# Nanobody substitutions against a STAS/SEC14 domain

The target was a STAS/SEC14 domain-containing protein from Bacteroidota, possibly one domain of a longer chain.

Target sequence: MEKKAHITKIVDDHILYFRFLKGNALENYQVGLQECKDNMALPNVDVIVVVVEDDNTMFNKEMQDIWIMTGDLADQNGLVKWGVVVPSLAKEITIQYLVQGGQDGDRNYEHFISTDEEEVIAWAKSK

Starting nanobody (VHH): EVQLQASGGGFVQPGGSLRLSCAASGATSNIHAVGWFRQAPGKEREFVSAIRWYNPNKHYYADSVKGRFTISRDNSKNTVYLQMNSLRAEDTATYYCAWLFKDLTRGSYLYWGQGTQVTVSS

The two are predicted to dock like this:
Amino acid sequence: MEKKAHITKIVDDHILYFRFLKGNALENYQVGLQECKDNMALPNVDVIVVVVEDDNTMFNKEMQDIWIMTGDLADQNGLVKWGVVVPSLAKEITIQYLVQGGQDGDRNYEHFISTDEEEVIAWAKSK
Amino acid sequence: EVQLQASGGGFVQPGGSLRLSCAASGATSNIHAVGWFRQAPGKEREFVSAIRWYNPNKHYYADSVKGRFTISRDNSKNTVYLQMNSLRAEDTATYYCAWLFKDLTRGSYLYWGQGTQVTVSS
């Protein structure tokens, strides 16, 4: 692996914060996704915030499947909120589609997608 | 509940033009952005274009349609438009409008219109 592809931390003891850094190969996103899946299973984690820095293609089948599977796991682990910070208007809409469960999706968690990180963090921390 | 009505599809020869529209009615508070997606048979639904509702200078186009398609909206009619020019066979798809609502207390939600078919063929 060349560079670290992501930053992972727990915020306020219950929010999984996960940042995908720009300029990274697809396999680095897959490693980061596995780490995200492992941290979702932690007993105190009930909120996820994902920050996407890279404006790469979000509609190839592999990437769409990754987002959909992550939502399936979030439901399975009983998460209540999923916030996403995205780099562009196009990503606001496309990531909202995927986080909402795609074409046929119905999700148990609330979700909030925005280009404004402070807005997403404030939403994630709110009750 | 918001209701979304998309229209304007049809058959057109390559090089031709169509104008799609999508009107929203019902609960339309907190509109943030509106987009268009398309889906050809056997393919994943793909992003086409989006526009910010209250800042229409903020808009975006997929590379495959840039320069040929123009998104716009009419705030007074709660309607978004997609002007499609210089149409190609690969633009053949069902086109869906998607309305993004955003509320800092409730979250953000994307609502879908029914599709309208665009067929580009000789």

The site centred on the target's helix from Leu89 to Gln100 and its strand from His111 to Ser114. The nanobody's framework and CDR2 lay against the helix, while CDR3 reached across to the strand. Numbering is sequential along each chain and follows no antibody scheme.

All structures and outcomes were computed, and none was confirmed by experiment. Each candidate carried substitutions in the nanobody and was compared with the working design, the best so far.

## Gly107Ser and Tyr109Asn

With Gly107Ser and Tyr109Asn, predicted binding was far weaker than at the start. In CDR3, Gly107 had grazed the target's His111, Phe112 and Trp123, and Tyr109 had packed against His111. The candidate could not be placed reliably, so either the added side chain or the lost ring might have been responsible.

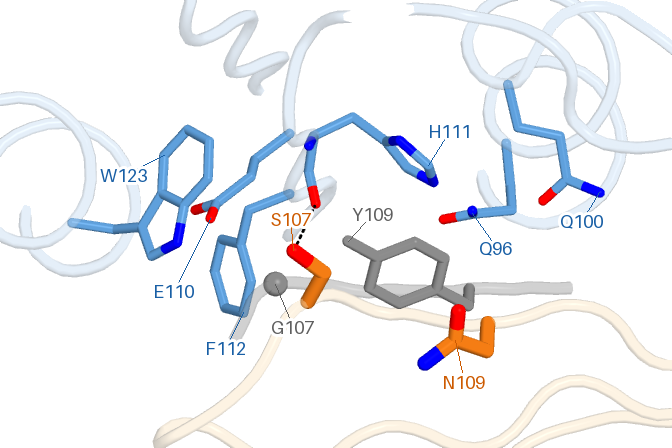
Gly107Ser and Tyr109Asn near target His111, Phe112 and Trp123, with old side chains gray, new ones orange and target residues blue. Throughout, dashed lines are the polar contacts of just the one model drawn; a bond that most other predictions lack is treated as absent in the text.

## Ile51Ser and Gly107Ala

Ile51Ser with Gly107Ala severely compromised predicted affinity, and no dependable complex emerged. Ile51 in CDR2 had only brushed the target's Leu89, though a polar replacement might have disturbed the nanobody's own packing. Even a methyl group at 107 was also suspect, since glycine permits tight approaches and unusual backbone angles.

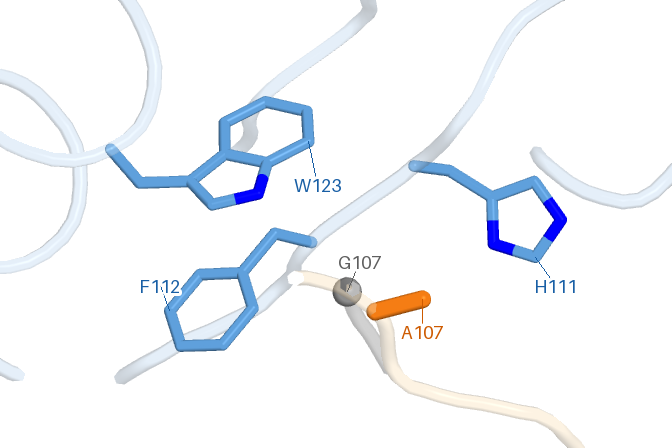
Gly107Ala beside target His111, Phe112 and Trp123.

## His32Arg and Ile51Leu

The His32Arg and Ile51Leu candidate showed greatly reduced binding in the prediction. His32 in CDR1 had hydrogen-bonded to the target's Glu92. Arginine could in principle pair with that carboxylate, and leucine was a conservative replacement near Leu89, but without a trustworthy complex the cause remained open.

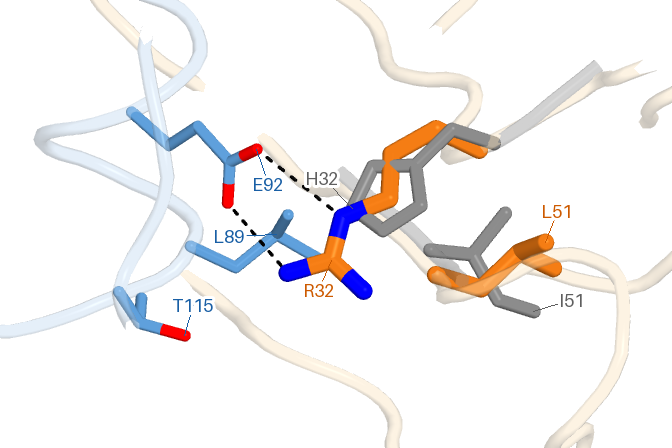
His32Arg and Ile51Leu with target Leu89, Glu92 and Thr115.

## Thr105Val

Per the model, binding moved upward after Thr105Val, and this became the working design. Swapping a hydroxyl for a methyl kept the shape of this CDR3 residue, which still only skimmed the target's Trp123. Framework Phe37 gained packing against the target's Tyr97, but the local contacts did not explain the improvement.

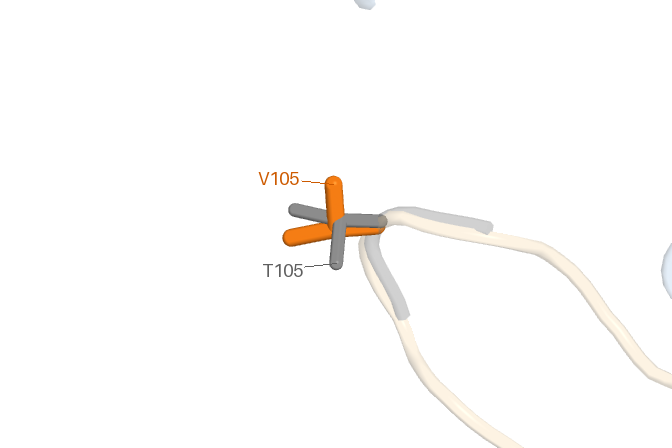
Thr105Val, with no target residue near enough to be drawn.

## Leu100Ile and Leu110Glu

With Leu100Ile and Leu110Glu made, the nanobody was expected to bind far worse. Both CDR3 leucines had rested on the target helix, Leu100 against Glu92 and Gln96, and Leu110 against Tyr97. No convincing complex formed. Charge beside the aromatic ring was a plausible cause, as was branching next to the backbone at 100.

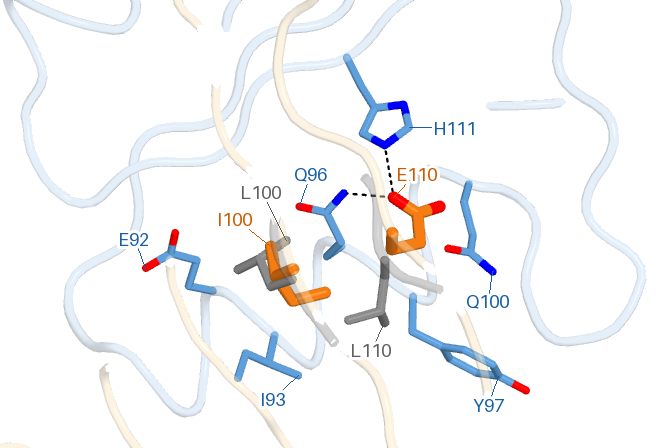
Leu100Ile and Leu110Glu facing target Glu92, Gln96, Tyr97 and Gln100.

## Ser108Tyr

Ser108Tyr probably impaired binding severely, according to the model. Ser108 had tied CDR3 to both helix and strand: its backbone hydrogen-bonded to the target's Gln96 and His111, and its hydroxyl to Gln96 and the backbone of Ile113. It also packed against Phe112. Tyrosine gave no reliable placement, presumably because its ring could not fit where that short hydroxyl had sat.

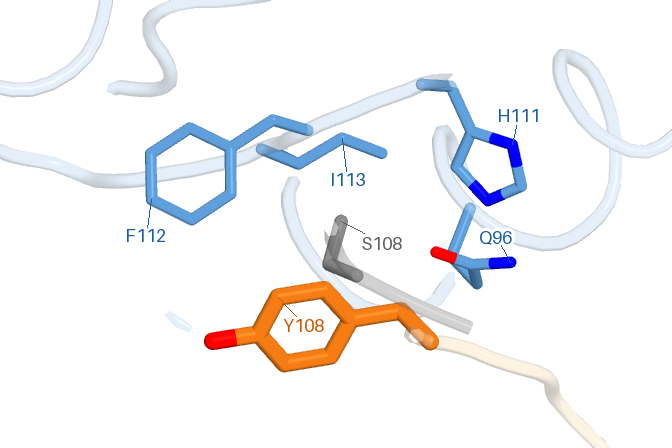
Ser108Tyr among target Gln96, His111, Phe112 and Ile113.

## Leu104Gly and Ser108Thr

Leu104Gly with Ser108Thr gave a likely tighter binder in the model, and both were carried forward. Threonine kept all of serine's contacts while adding a methyl group. Glycine gave up leucine's packing against the target's Phe112 and Glu119, merely grazing Phe112 and Trp123.

The backbone of the nanobody's Val105 gained a hydrogen bond to Trp123, while its Lys102 lost a salt bridge to the target's Glu92. The loop may have settled differently, but neither substitution could be credited alone.

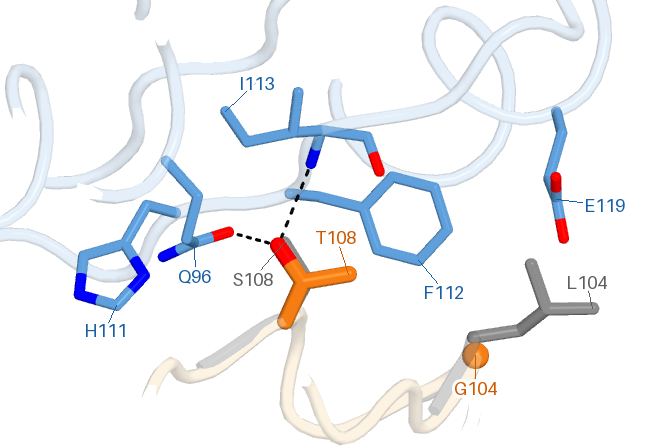
Leu104Gly and Ser108Thr with target Gln96, His111, Phe112, Ile113 and Glu119.

## Val34Arg and Gly107Asp

Val34Arg with Gly107Asp sharply lowered predicted affinity, leaving no credible complex. Val34 in CDR1 had made only glancing contact with the target's Ile93, and Gly107 lay by the strand's aromatic residues. Both substitutions brought bulk and charge into largely uncharged surroundings, and either might have been too much.

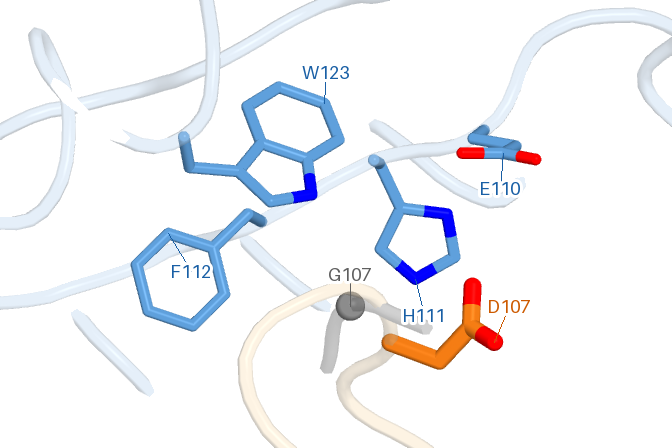
Gly107Asp near target Glu110, His111, Phe112 and Trp123.

## Gly35Leu and Ala50Val

The Gly35Leu and Ala50Val candidate showed much weaker modelled binding. Gly35 in CDR1 had lightly touched the target's Ile93, and Ala50 in CDR2 had packed against Leu89. Larger hydrophobic groups suited those partners chemically, yet no dependable arrangement was found, suggesting too little room at one or both positions.

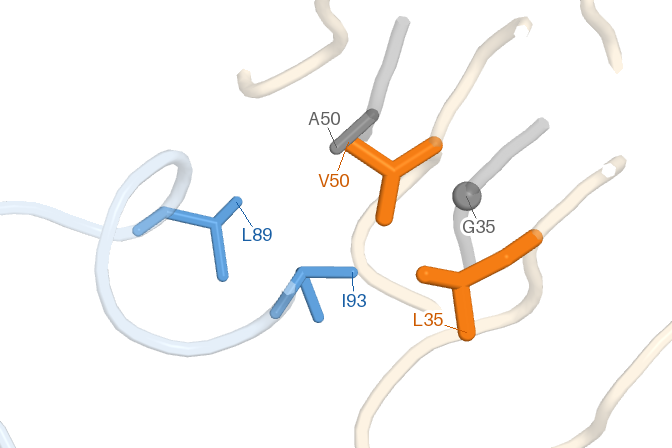
Gly35Leu and Ala50Val opposite target Leu89 and Ile93.

## Gly104Ser and Thr108Val

Computed binding fell steeply after Gly104Ser and Thr108Val. Ser104 made no persistent target contact. Val108, shaped like threonine but lacking its hydroxyl, kept only a backbone hydrogen bond to the target's His111, losing Gln96, Phe112 and Ile113.

The nanobody's His32 and Gln39 also lost their hydrogen bonds, and Phe37 left the target's Tyr97, although Tyr60 and Tyr109 found new contacts. The missing hydroxyl was the likeliest cause of this shift, but it was not tested alone.

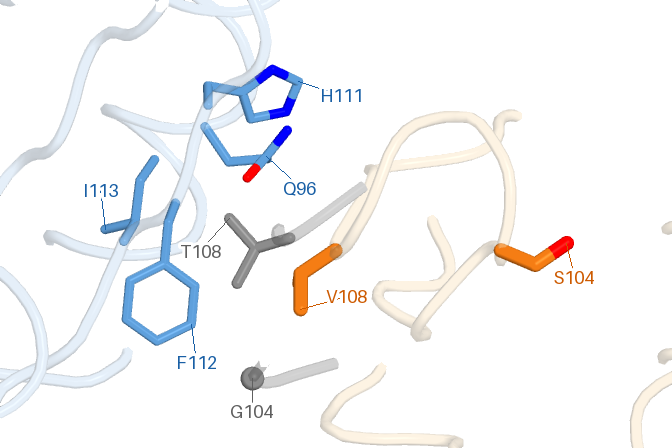
Gly104Ser and Thr108Val with target Gln96, His111, Phe112 and Ile113.

## Gly107Arg

Given Gly107Arg, the nanobody was expected to bind far worse, and it could not be placed with confidence. Here the position by the target's His111, Phe112 and Trp123 was changed alone. Serine, alanine and aspartate had each appeared in similarly poor pairs, so I inferred that the loop needed glycine's small size or backbone freedom.

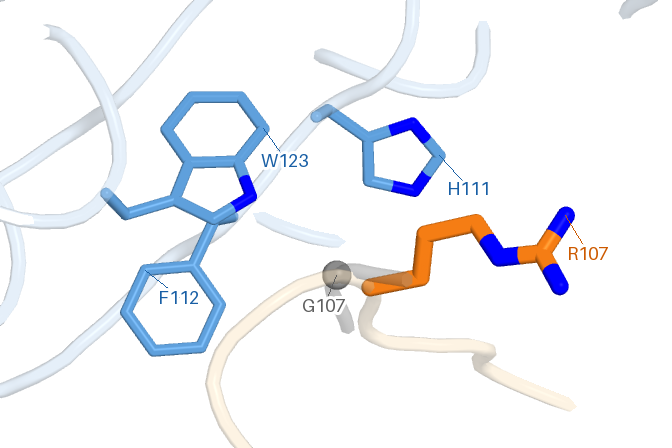
Gly107Arg beside target His111, Phe112 and Trp123.

## Lys58Asp and Gly104Pro

Lys58Asp with Gly104Pro probably improved binding in the model, and the pair entered the working design. Asp58 in CDR2 packed against the target's Leu89, which lysine had only brushed. Pro104 kept glycine's light touch on Phe112 and Trp123. Proline may have stiffened CDR3 in a useful shape, but the two contributions could not be separated.

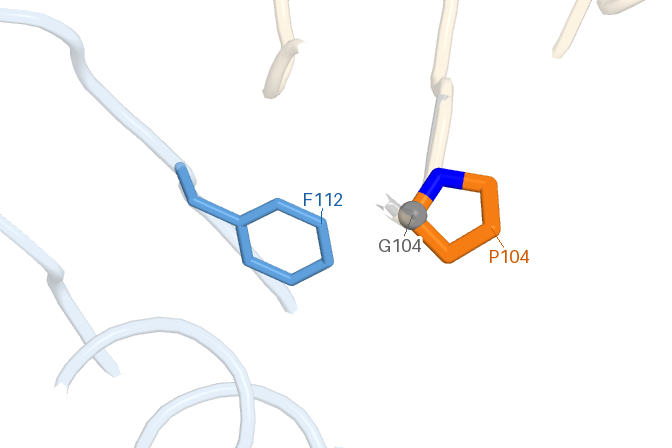
Gly104Pro next to target Phe112.

## His59Glu and Tyr109Asn

His59Glu with Tyr109Asn left the nanobody likely on par with the working design in predicted binding, and neither was kept. Position 59 in CDR2 remained marginal to the target's Leu89. Asn109 traded packing on His111 for faint contacts with Gln96, Gln100 and His111, and framework Phe47 lost the target's Met58. The tyrosine ring thus seemed dispensable here, pointing to Gly107Ser as the likelier problem in the first candidate.

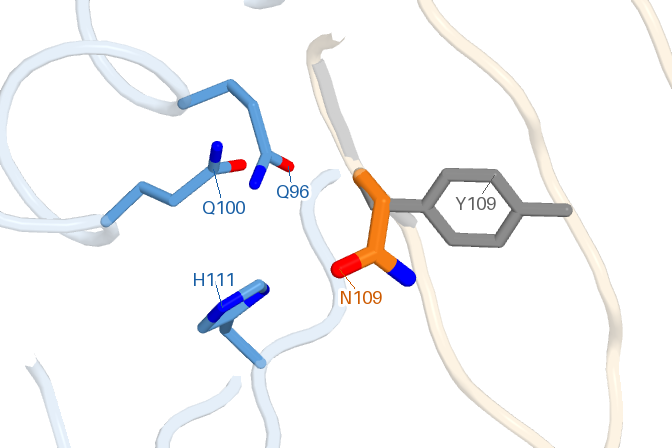
Tyr109Asn near target Gln96, Gln100 and His111.

## Arg52Pro and Leu110Gly

Arg52Pro with Leu110Gly compromised predicted affinity. In CDR2, proline lost arginine's salt bridge to the target's Glu92 and most of its contact with Leu89. Gly110 retained the backbone hydrogen bond to Gln100 but no longer packed against Tyr97.

Framework contacts with the target's Tyr97 and Gln103 and a salt bridge to Lys61 also went, while new packing appeared at Leu89 and Asn60. Either substitution could have loosened the interface.

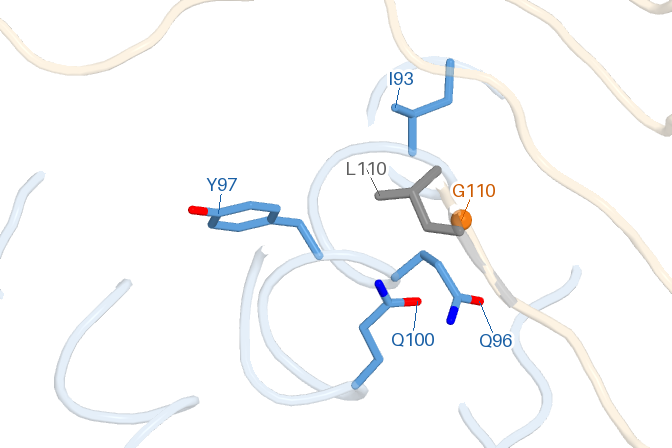
Leu110Gly facing target Ile93, Gln96, Tyr97 and Gln100.

## Arg52Val

The Arg52Val candidate showed reduced binding in the prediction. Valine still packed against the target's Leu89 but could not form the salt bridge to Glu92. The nanobody's Phe47 and Asp58 also lost their packing on Met58 and Leu89, respectively. Together with the proline result, this suggested that arginine's reach and charge mattered beyond simple hydrophobic contact.

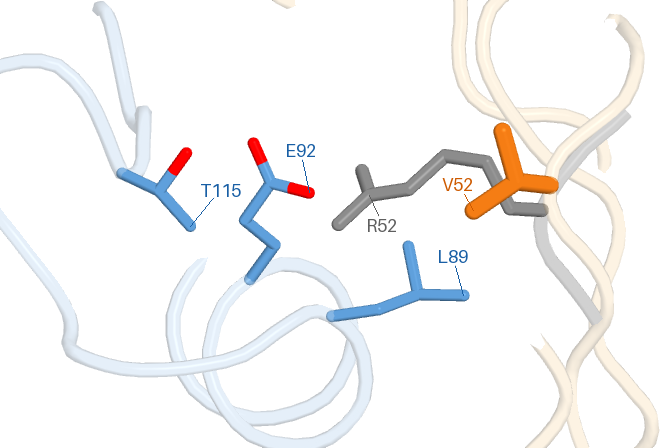
Arg52Val with target Leu89, Glu92 and Thr115.

## Lys58Asp, Leu104Pro, Thr105Val and Ser108Thr together

The best design overall carried Lys58Asp, Leu104Pro (by way of glycine), Thr105Val and Ser108Thr. It was predicted to bind far better than the starting nanobody, with a confidently modelled interface.

Final sequence: EVQLQASGGGFVQPGGSLRLSCAASGATSNIHAVGWFRQAPGKEREFVSAIRWYNPNDHYYADSVKGRFTISRDNSKNTVYLQMNSLRAEDTATYYCAWLFKDPVRGTYLYWGQGTQVTVSS

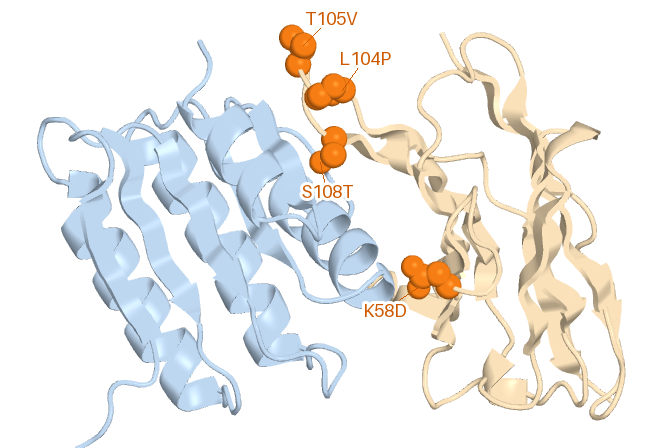
The whole final complex, with the target pale blue, the nanobody pale orange and side chains that differ from the start as orange spheres.

## What the predictions favored

At the target's strand, the predictions favored a small hydroxyl-bearing residue at nanobody position 108, serine or threonine, bridging Gln96 and the Ile113 backbone, with glycine beside it at 107. Nanobody Lys102, never varied, held the target's Phe112, Ser114 and Glu119. Valine was preferred to threonine at 105, while 104 accepted glycine or proline and 109 did not appear to need a ring.

Along the helix, they favored nanobody Arg52, which covered the target's Leu89 and paired with Glu92, a carboxylate also held by His32. The target's Ile93 and Tyr97 lay under hydrophobic side chains from nanobody Phe37, Phe47, Leu100, Leu110 and Trp112, although none of these was varied alone.

The clearest things to avoid were a side chain at nanobody position 107, a bulky ring at 108 and loss of Arg52. Evidence from paired substitutions also cautioned against removing the hydroxyl at 108, charging or truncating Leu110, and enlarging positions 34, 35 or 50.